# Reading a nanobody's interface with HypA, mutation by mutation

This nanobody covered a patch of the bacterial hydrogenase maturation factor HypA where the N-terminal helix lies beside a strand near the C-terminus. The surface offered hydrophobic side chains, an accessible strand backbone and acidic residues on either side.

Target sequence: MHELSIAMSIIDIAAETSRTHDDARVIAVHLKIGRMSGVVIDALLSAFTIAKEDTVLANAKLMIEDLPVKVRCPKCQCERLADSIQCLCCSVCRTVSAEITQGDELDVVAVELEPLEIRQ

Starting nanobody: QLQLQESGPGLVKPSETLSLTCTVSGGSISLSLYSWGWIRQPPGKGLEWIGHIFNGRFTDYNPSLENRVTISVDTSKNQFSLKLSSVTAADTAVYYCARRLPPGYLPSHRGQGTLVTVSS

Predicted structure:
């Protein structure tokens, strides 16, 4: 995985949002990252710290929702947590499932911008 | 759920341009930190990656095809496209659109594929 490339893409997406809002400074970027994405979150955080320098995100933080793997169990006919990251099995009945319903997310879900100050 | 669907002509004349579109539903190209690309499988042969586009503008093409390939994104329609110019019979293949992690590892999702035949 190349977490630096992902960090640079987060910056590009958030900087476009800043540009369309009068170059407002970015204070946070909210992400959903599924465990099946293969992204190492600690490596992403380190890469972001380096990559955000001299950008509108220089003081921004990543707010990451780390999502576990879920499958649709064919036996239970509902969404279940997978038994482990190595086994795509229903955590209740242990039936193997090919249908992953959560865990491959890698998305920017919100960009938080600095509020404008009111001046007299 | 994320779905990818190829569309375009199934028959292209030699020397003309092959043009395909991938429509993405259940996810956003513009907010995704994945990359989007094309692979193909000539009859009786293995899969060959064609290229992919990241953040709507950063392209990475197979060097053997790069002089003939253009991949682009239409964010308003949540679509990305392939244009392959100056086709010959060697370009006859099943073409798949796909979502991948940057840089260019295994696709996380792939369309069902569309056969494109290059013939007089």
């Amino acid at each position: 995985m190349h977490e630096l490339s992902i960090a640079m893409s987060i910056i590009d997406i958030a900087a476009e949002t800043s540009r369309t809002h009068d170059d407002a400074r970015v204070i946070a970027v909210h992400l959903k990252i599924g465990r099946m994405s293969g992204v190492v979150i600690d490596a992403l955080l380190s890469a972001f710290t380096i990559a955000k320098e001299d950008t509108v995100l220089a003081n921004a933080k990543l707010m990451i929702e780390d999502l576990p793997v879920k499958v649709r169990c064919p036996k239970c006919q509902c969404e279940r947590l997978a038994d482990s990251i190595q086994c795509l099995c229903c955590s209740v009945c242990r039936t193997v499932s090919a249908e992953i319903t959560q865990g491959d997310e890698l998305d920017v879900v919100a960009v938080e911008l600095e509020p404008l100050e009111i001046r007299q | 759920q994320l779905q990818l669907q190829e569309s375009g002509p199934g028959l292209v004349k030699p020397s003309e341009t092959l043009s395909l579109t991938c429509t993405v539903s259940g996810g956003s190209i513009s907010l995704s930190l994945y990359s989007w690309g094309w692979i193909r499988q000539p009859p009786g042969k293995g899969l060959e990656w064609i290229g992919h586009i990241f953040n709507g503008r950063f392209t990475d093409y197979n060097p053997s095809l790069e002089n003939r390939v253009t991949i682009s994104v239409d964010t308003s329609k949540n679509q990305f496209s392939l244009k392959l110019s100056s086709v010959t019979a060697a370009d006859t293949a099943v073409y798949y659109c796909a979502r991948r992690l940057p840089p260019g590892y295994l696709p996380s999702h792939r369309g069902q594929g569309t056969l494109v035949t290059v013939s007089s």

Every structure and every verdict on binding here came from computation, not experiment. Numbering is sequential along each chain, with no antibody scheme applied. Each design was compared with the parent sequence, meaning the best one up to that point.

## 1. L33I

Binder L33, in CDR1, rested against target I6, S9, I10, L106 and V108 and shared a backbone hydrogen bond with L106. L33I was likely a setback for predicted binding. No reliable pose emerged. Since isoleucine is just as hydrophobic, its branching near the backbone may have been the problem.

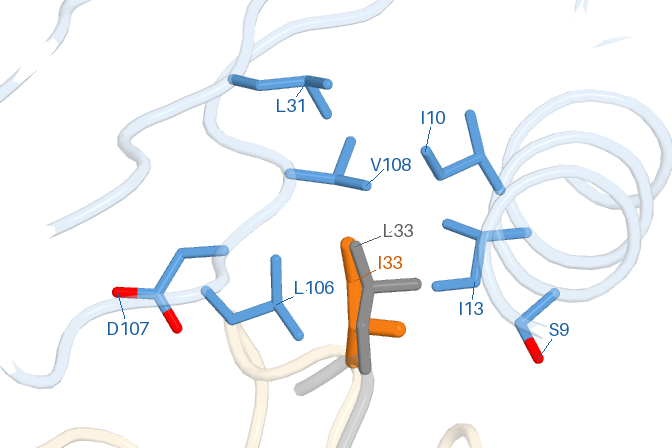
L33I, with the old side chain gray, the new one orange, and target residues including S9, I10, L106 and V108 blue. Only one of the repeated predictions is pictured each time, with dashes for its possible hydrogen bonds; some don't hold up in repeat predictions, and the text doesn't count them.

## 2. S32R

The neighboring binder residue, S32, only grazed target L106 and D107. With S32R, the predicted association seemed to deteriorate. The nanobody could not be placed with confidence, perhaps because arginine was too bulky so close to the target strand.

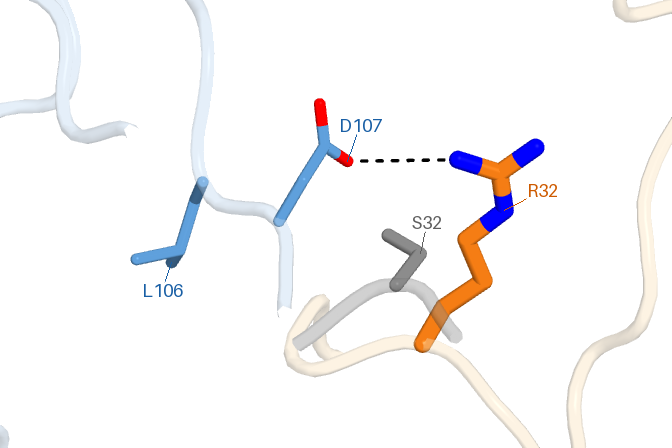
S32R beside target L106 and D107.

## 3. L31D and L33E

Binder L31 made a backbone hydrogen bond with target V108, while binder L33 lay between helix and strand. Versus the parent sequence, the L31D/L33E variant was predicted to be the weaker binder. Its placement was uncertain. Burying a charge at position 33 was a plausible cost, but the two effects could not be separated.

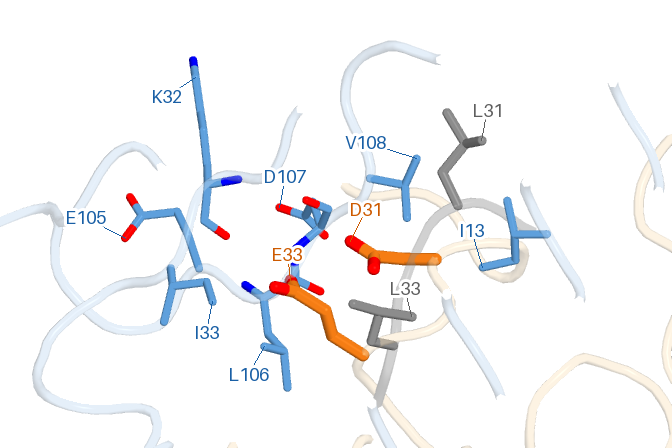
L31D and L33E overlaid on the parent pose, near target I13, L106 and V108.

## 4. L31M

This mutation put methionine at the binder position that paired with target V108. L31M was likely a wash for predicted binding, and it was not kept. The hydrogen bond survived, as one would expect of a contact made through the backbone.

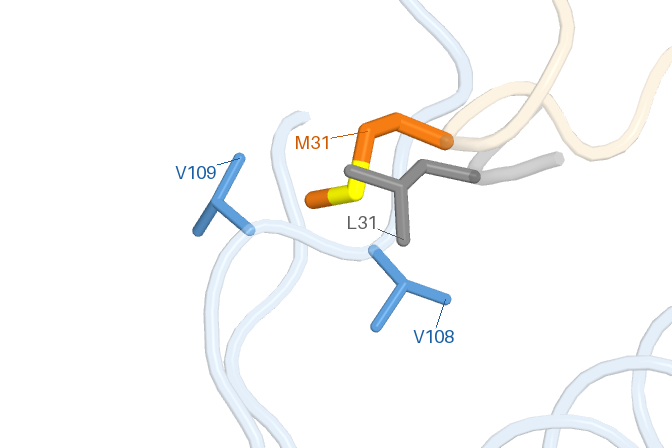
L31M beside target V108 and V109.

## 5. L33Q

Glutamine replaced the binder leucine that touched target I6, I10, L106 and V108. With L33Q, modelled binding seemed to weaken. There was no dependable pose to inspect, though a polar amide probably suited those hydrophobic neighbors poorly.

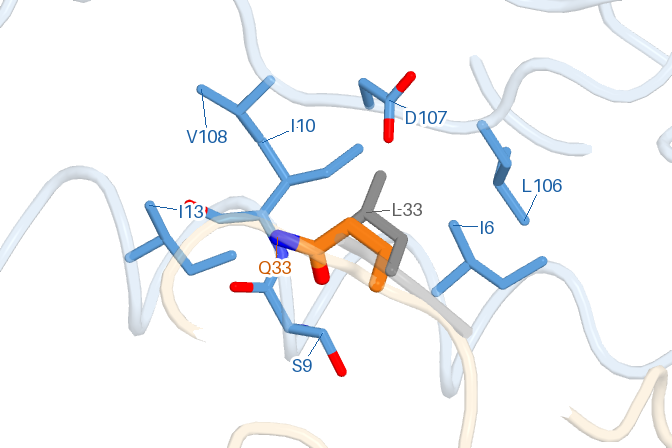
L33Q overlaid on the parent pose, among target I6, I10, L106 and V108.

## 6. Y34D and P102L

Binder Y34, in CDR1, leaned on target D104 and L106 and hydrogen-bonded to the D104 backbone. P102, in CDR3, had no consistent partner. The Y34D/P102L variant was predicted to bind less well than the parent sequence. No convincing complex formed. Aspartate may have repelled target D104, or losing proline may have loosened CDR3.

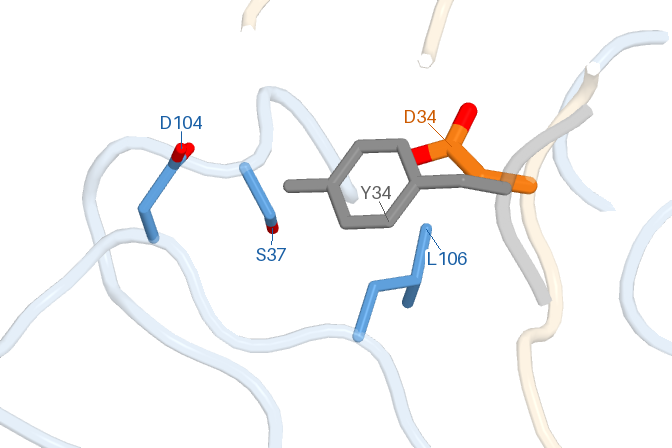
Y34D near target S37, D104 and L106.

## 7. L33N and F58I

Binder L33 occupied the hydrophobic patch, whereas F58, in CDR2, just brushed target D12. Together, L33N and F58I were a predicted step backward, with no trustworthy pose. The glutamine result made the polar residue at 33 a suspect, although F58I was never tested alone.

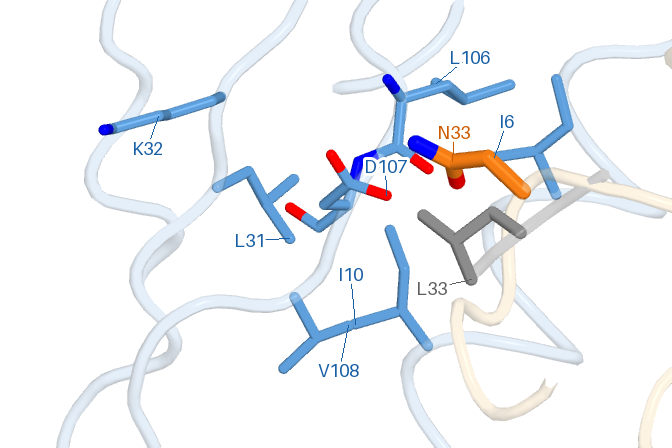
L33N overlaid on the parent pose, near target I6, I10, L106 and V108.

## 8. S32K and N55K

Binder S32 skimmed the target strand, and N55, in CDR2, touched and hydrogen-bonded to target D12. With S32K and N55K, the computed association appeared to suffer. The binding mode was unresolved. Either long lysine might have fitted badly despite the acidic residues nearby.

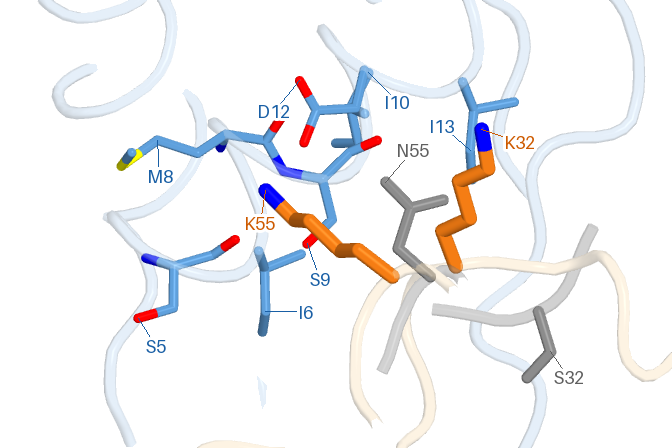
S32K and N55K overlaid on the parent pose, with target S5, S9, D12 and I13.

## 9. Y105H

Binder Y105, in CDR3, made only glancing contact with target H2. The Y105H variant was predicted to bind about as well as the parent sequence, which stayed in place. Histidine found no lasting partner, suggesting that this position contributed little.

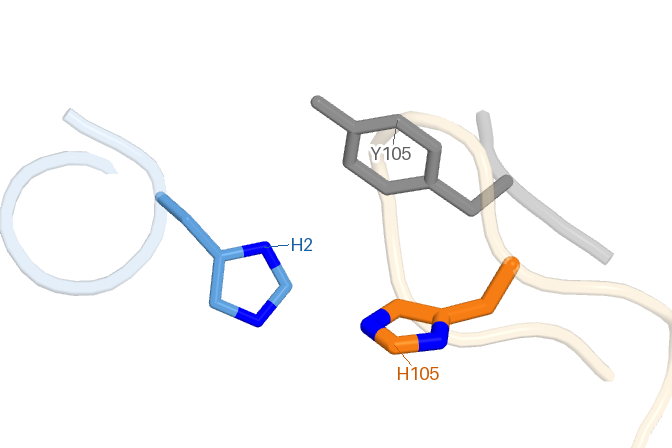
Y105H beside target H2.

## 10. H109K

Binder H109, also in CDR3, scarcely reached target D104. H109K was likely an improvement in predicted binding, and it entered the parent sequence. The lysine made no steady contact, but binder P102 gained a backbone hydrogen bond to target H2. Attraction toward D104 or a shift in the loop may have helped, though the contacts did not settle this.

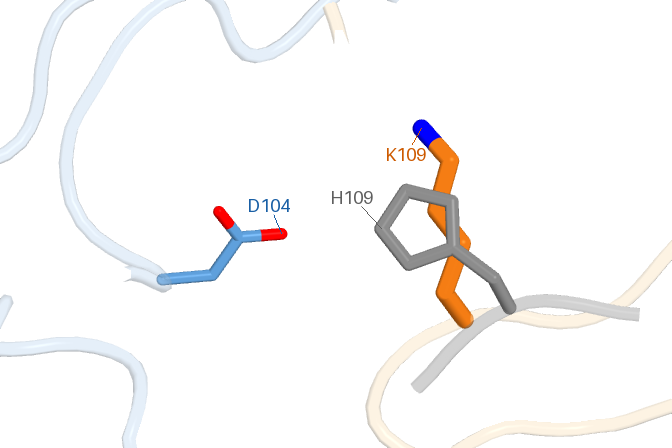
H109K near target D104.

## 11. Y34H

Binder Y34 lay against target D104 and L106 and bonded to the D104 backbone. With Y34H, the predicted association seemed to improve greatly, and the mutation was carried forward.

Histidine kept the hydrogen bond and the L106 contact but no longer pressed against D104. In CDR3, L101 traded target G38 for S37, P102 reached target L106, and K109 formed a salt bridge with target D104. Binder L33 lost touch with target I6 and V108. The smaller ring plausibly gave CDR3 room to settle.

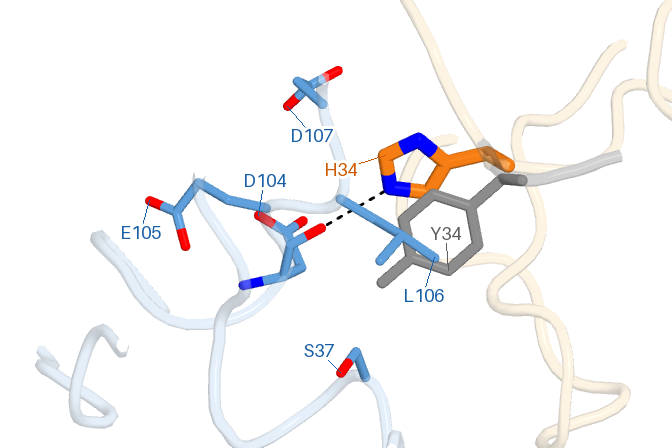
Y34H among target S37, D104, E105 and L106.

## 12. L31M and P103S

Binder L31 paired with the backbone of target V108, and P103, in CDR3, rested on target H2, S37 and G38. Versus the parent sequence, the L31M/P103S variant was predicted to be a much stronger binder, and it became the new parent.

M31 kept the backbone bond and added packing against target I13 and V108, while binder L33 regained V108. S103 hydrogen-bonded to the backbones of target M36 and S37. Serine offers a hydroxyl and a backbone NH, both absent from proline. L31M alone had been neutral, which hinted at a role for P103S, but that test used a different parent, so the credit stayed with the pair.

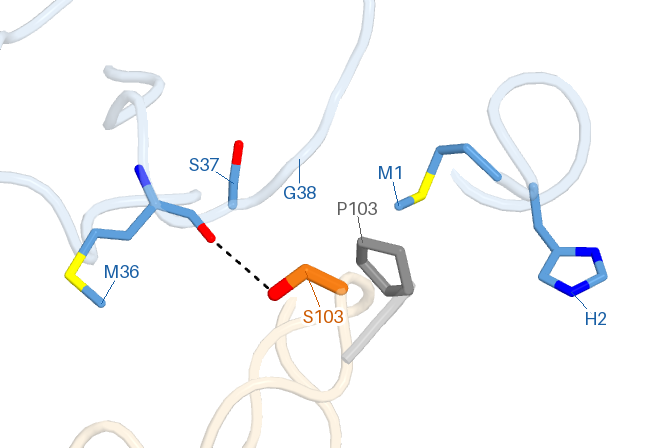
P103S near target H2, M36, S37 and G38.

## 13. L33V

Binder L33 now contacted target S9, I10, L106 and V108. L33V was likely a major setback for predicted binding. Valine held on to L106, backbone bond included, and touched I6, but lost the other three. Hydrogen bonds from binder N55 to target S9 and from binder S103 to target M36 and S37 also vanished. The shorter side chain may have reseated the whole nanobody.

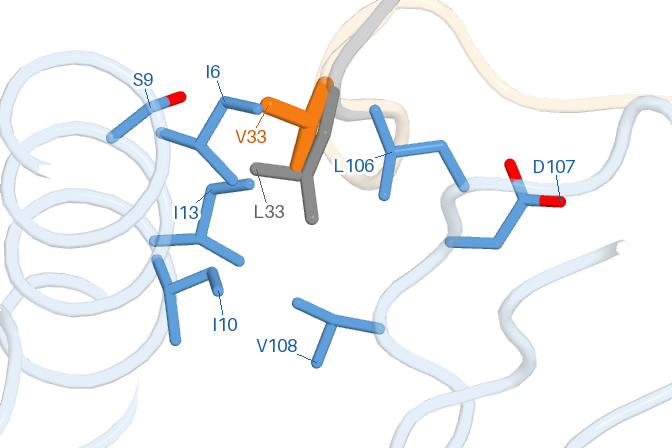
L33V among target I6, S9, I10, L106 and V108.

## 14. L101G

Binder L101 spanned target M36, S37 and D104. With L101G, the modelled association seemed to decline. Glycine made no stable contact, and although binder P102 moved from target L106 to S37, S103 lost both hydrogen bonds. The leucine probably braced CDR3 against the target loops.

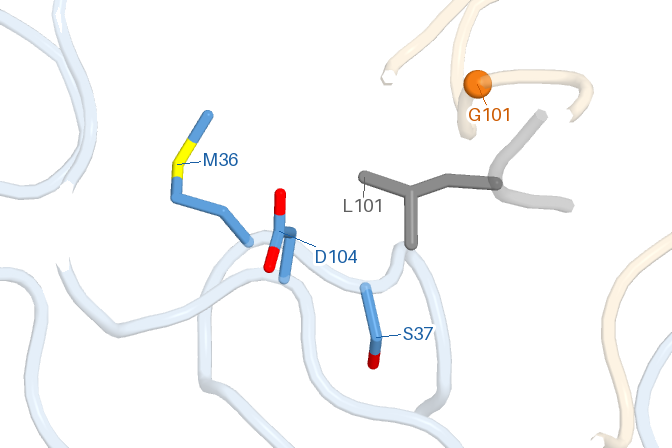
L101G beside target M36, S37 and D104.

## 15. R99K

Binder R99, in CDR3, formed a salt bridge with target D104. The R99K variant was predicted to bind far more weakly than the parent sequence. Lysine kept the charge but missed the bridge, and binder S103 again lost its bonds. Arginine's reach and forked guanidinium group apparently mattered.

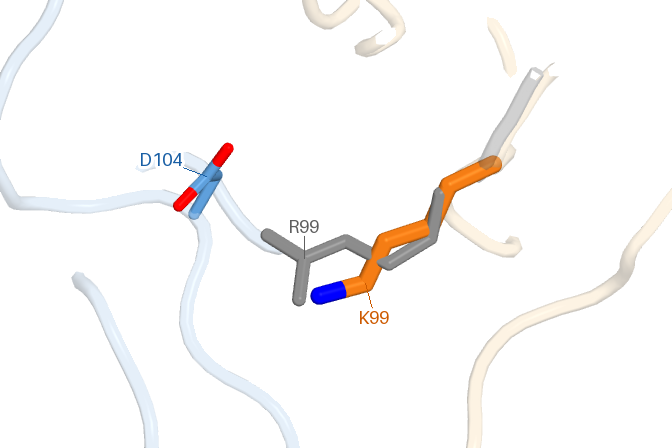
R99K near target D104.

## 16. L33G

This mutation removed the binder side chain lying between the target helix and strand. L33G was likely a severe loss for predicted binding, and no credible pose remained. Glycine presumably left the hydrophobic patch unfilled and made CDR1 more flexible.

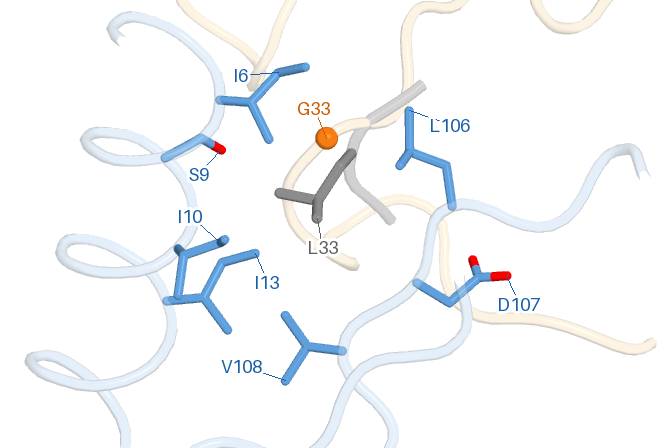
L33G overlaid on the parent pose, near target S9, I10, L106 and V108.

## 17. P102L

Binder P102 sat against target L106. With P102L alone, the computed association seemed to deteriorate sharply. Leucine still touched L106, but binder L101 lost its packing against target S37, and S103 its backbone bond to that residue. Proline's rigidity probably held its neighbors in position.

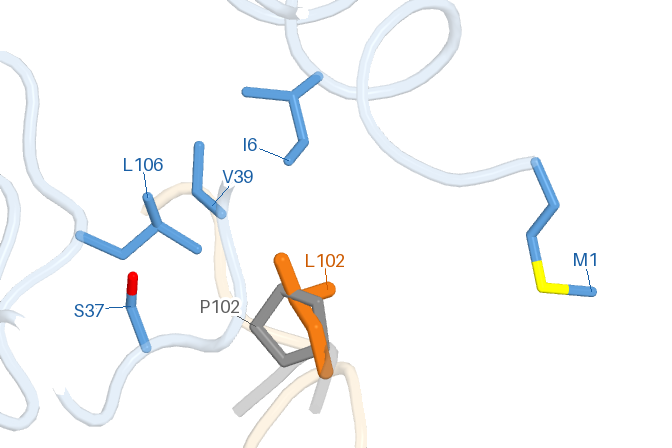
P102L among target I6, S37, V39 and L106.

## 18. N55Q

Binder N55 hydrogen-bonded to target S9 and D12. Versus the parent sequence, the N55Q variant was expected to be the weaker binder. Glutamine still touched S9 but made neither bond, and binder F54 lost target S5. One extra methylene likely pushed the amide out of register.

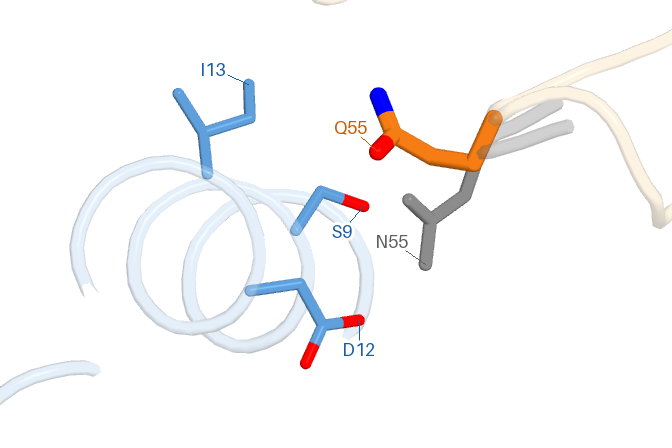
N55Q beside target S9, D12 and I13.

## The best design and what HypA wants from a binder

Design 12, carrying L31M, Y34H, P103S and H109K, was the best overall. It had a confidently modelled interface and was predicted to bind far better than the start.

Final nanobody: QLQLQESGPGLVKPSETLSLTCTVSGGSISMSLHSWGWIRQPPGKGLEWIGHIFNGRFTDYNPSLENRVTISVDTSKNQFSLKLSSVTAADTAVYYCARRLPSGYLPSKRGQGTLVTVSS

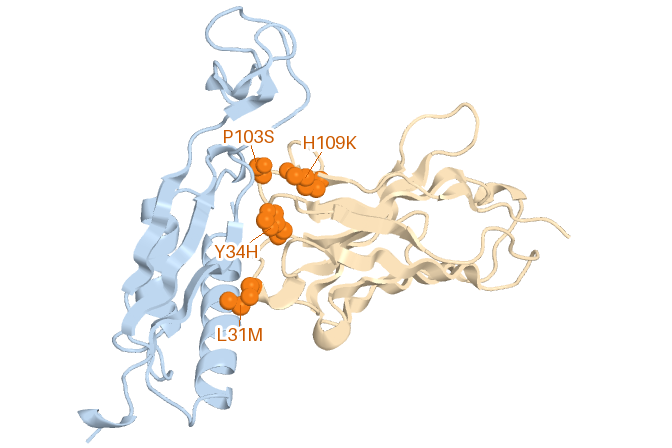
The final complex, with HypA pale blue, the nanobody pale orange and the side chains that differ from the start as orange spheres.

In CDR1, the predictions favored leucine at 33 over every alternative tried, with backbone bonds from positions 31 and 33 to target V108 and L106. Position 31 accepted leucine or methionine, and histidine did much better than tyrosine at 34. Along the helix, they favored a short amide at binder 55 for target S9 and D12. It was flanked by F54 against target S5 and S9 and by R57 bridging to D12, though neither was varied.

In CDR3, they favored arginine at 99 and lysine at 109 facing target D104, leucine at 101 and a rigid proline at 102. Serine at 103, tested only together with M31, bonded to the backbone of target M36 and S37.

They disfavored polar, smaller or beta-branched residues at binder 33, arginine at 32 and glycine at 101. Even the conservative mutations L33I, R99K and N55Q lowered predicted binding, suggesting that this surface needs the right side-chain length and shape as well as the right chemistry.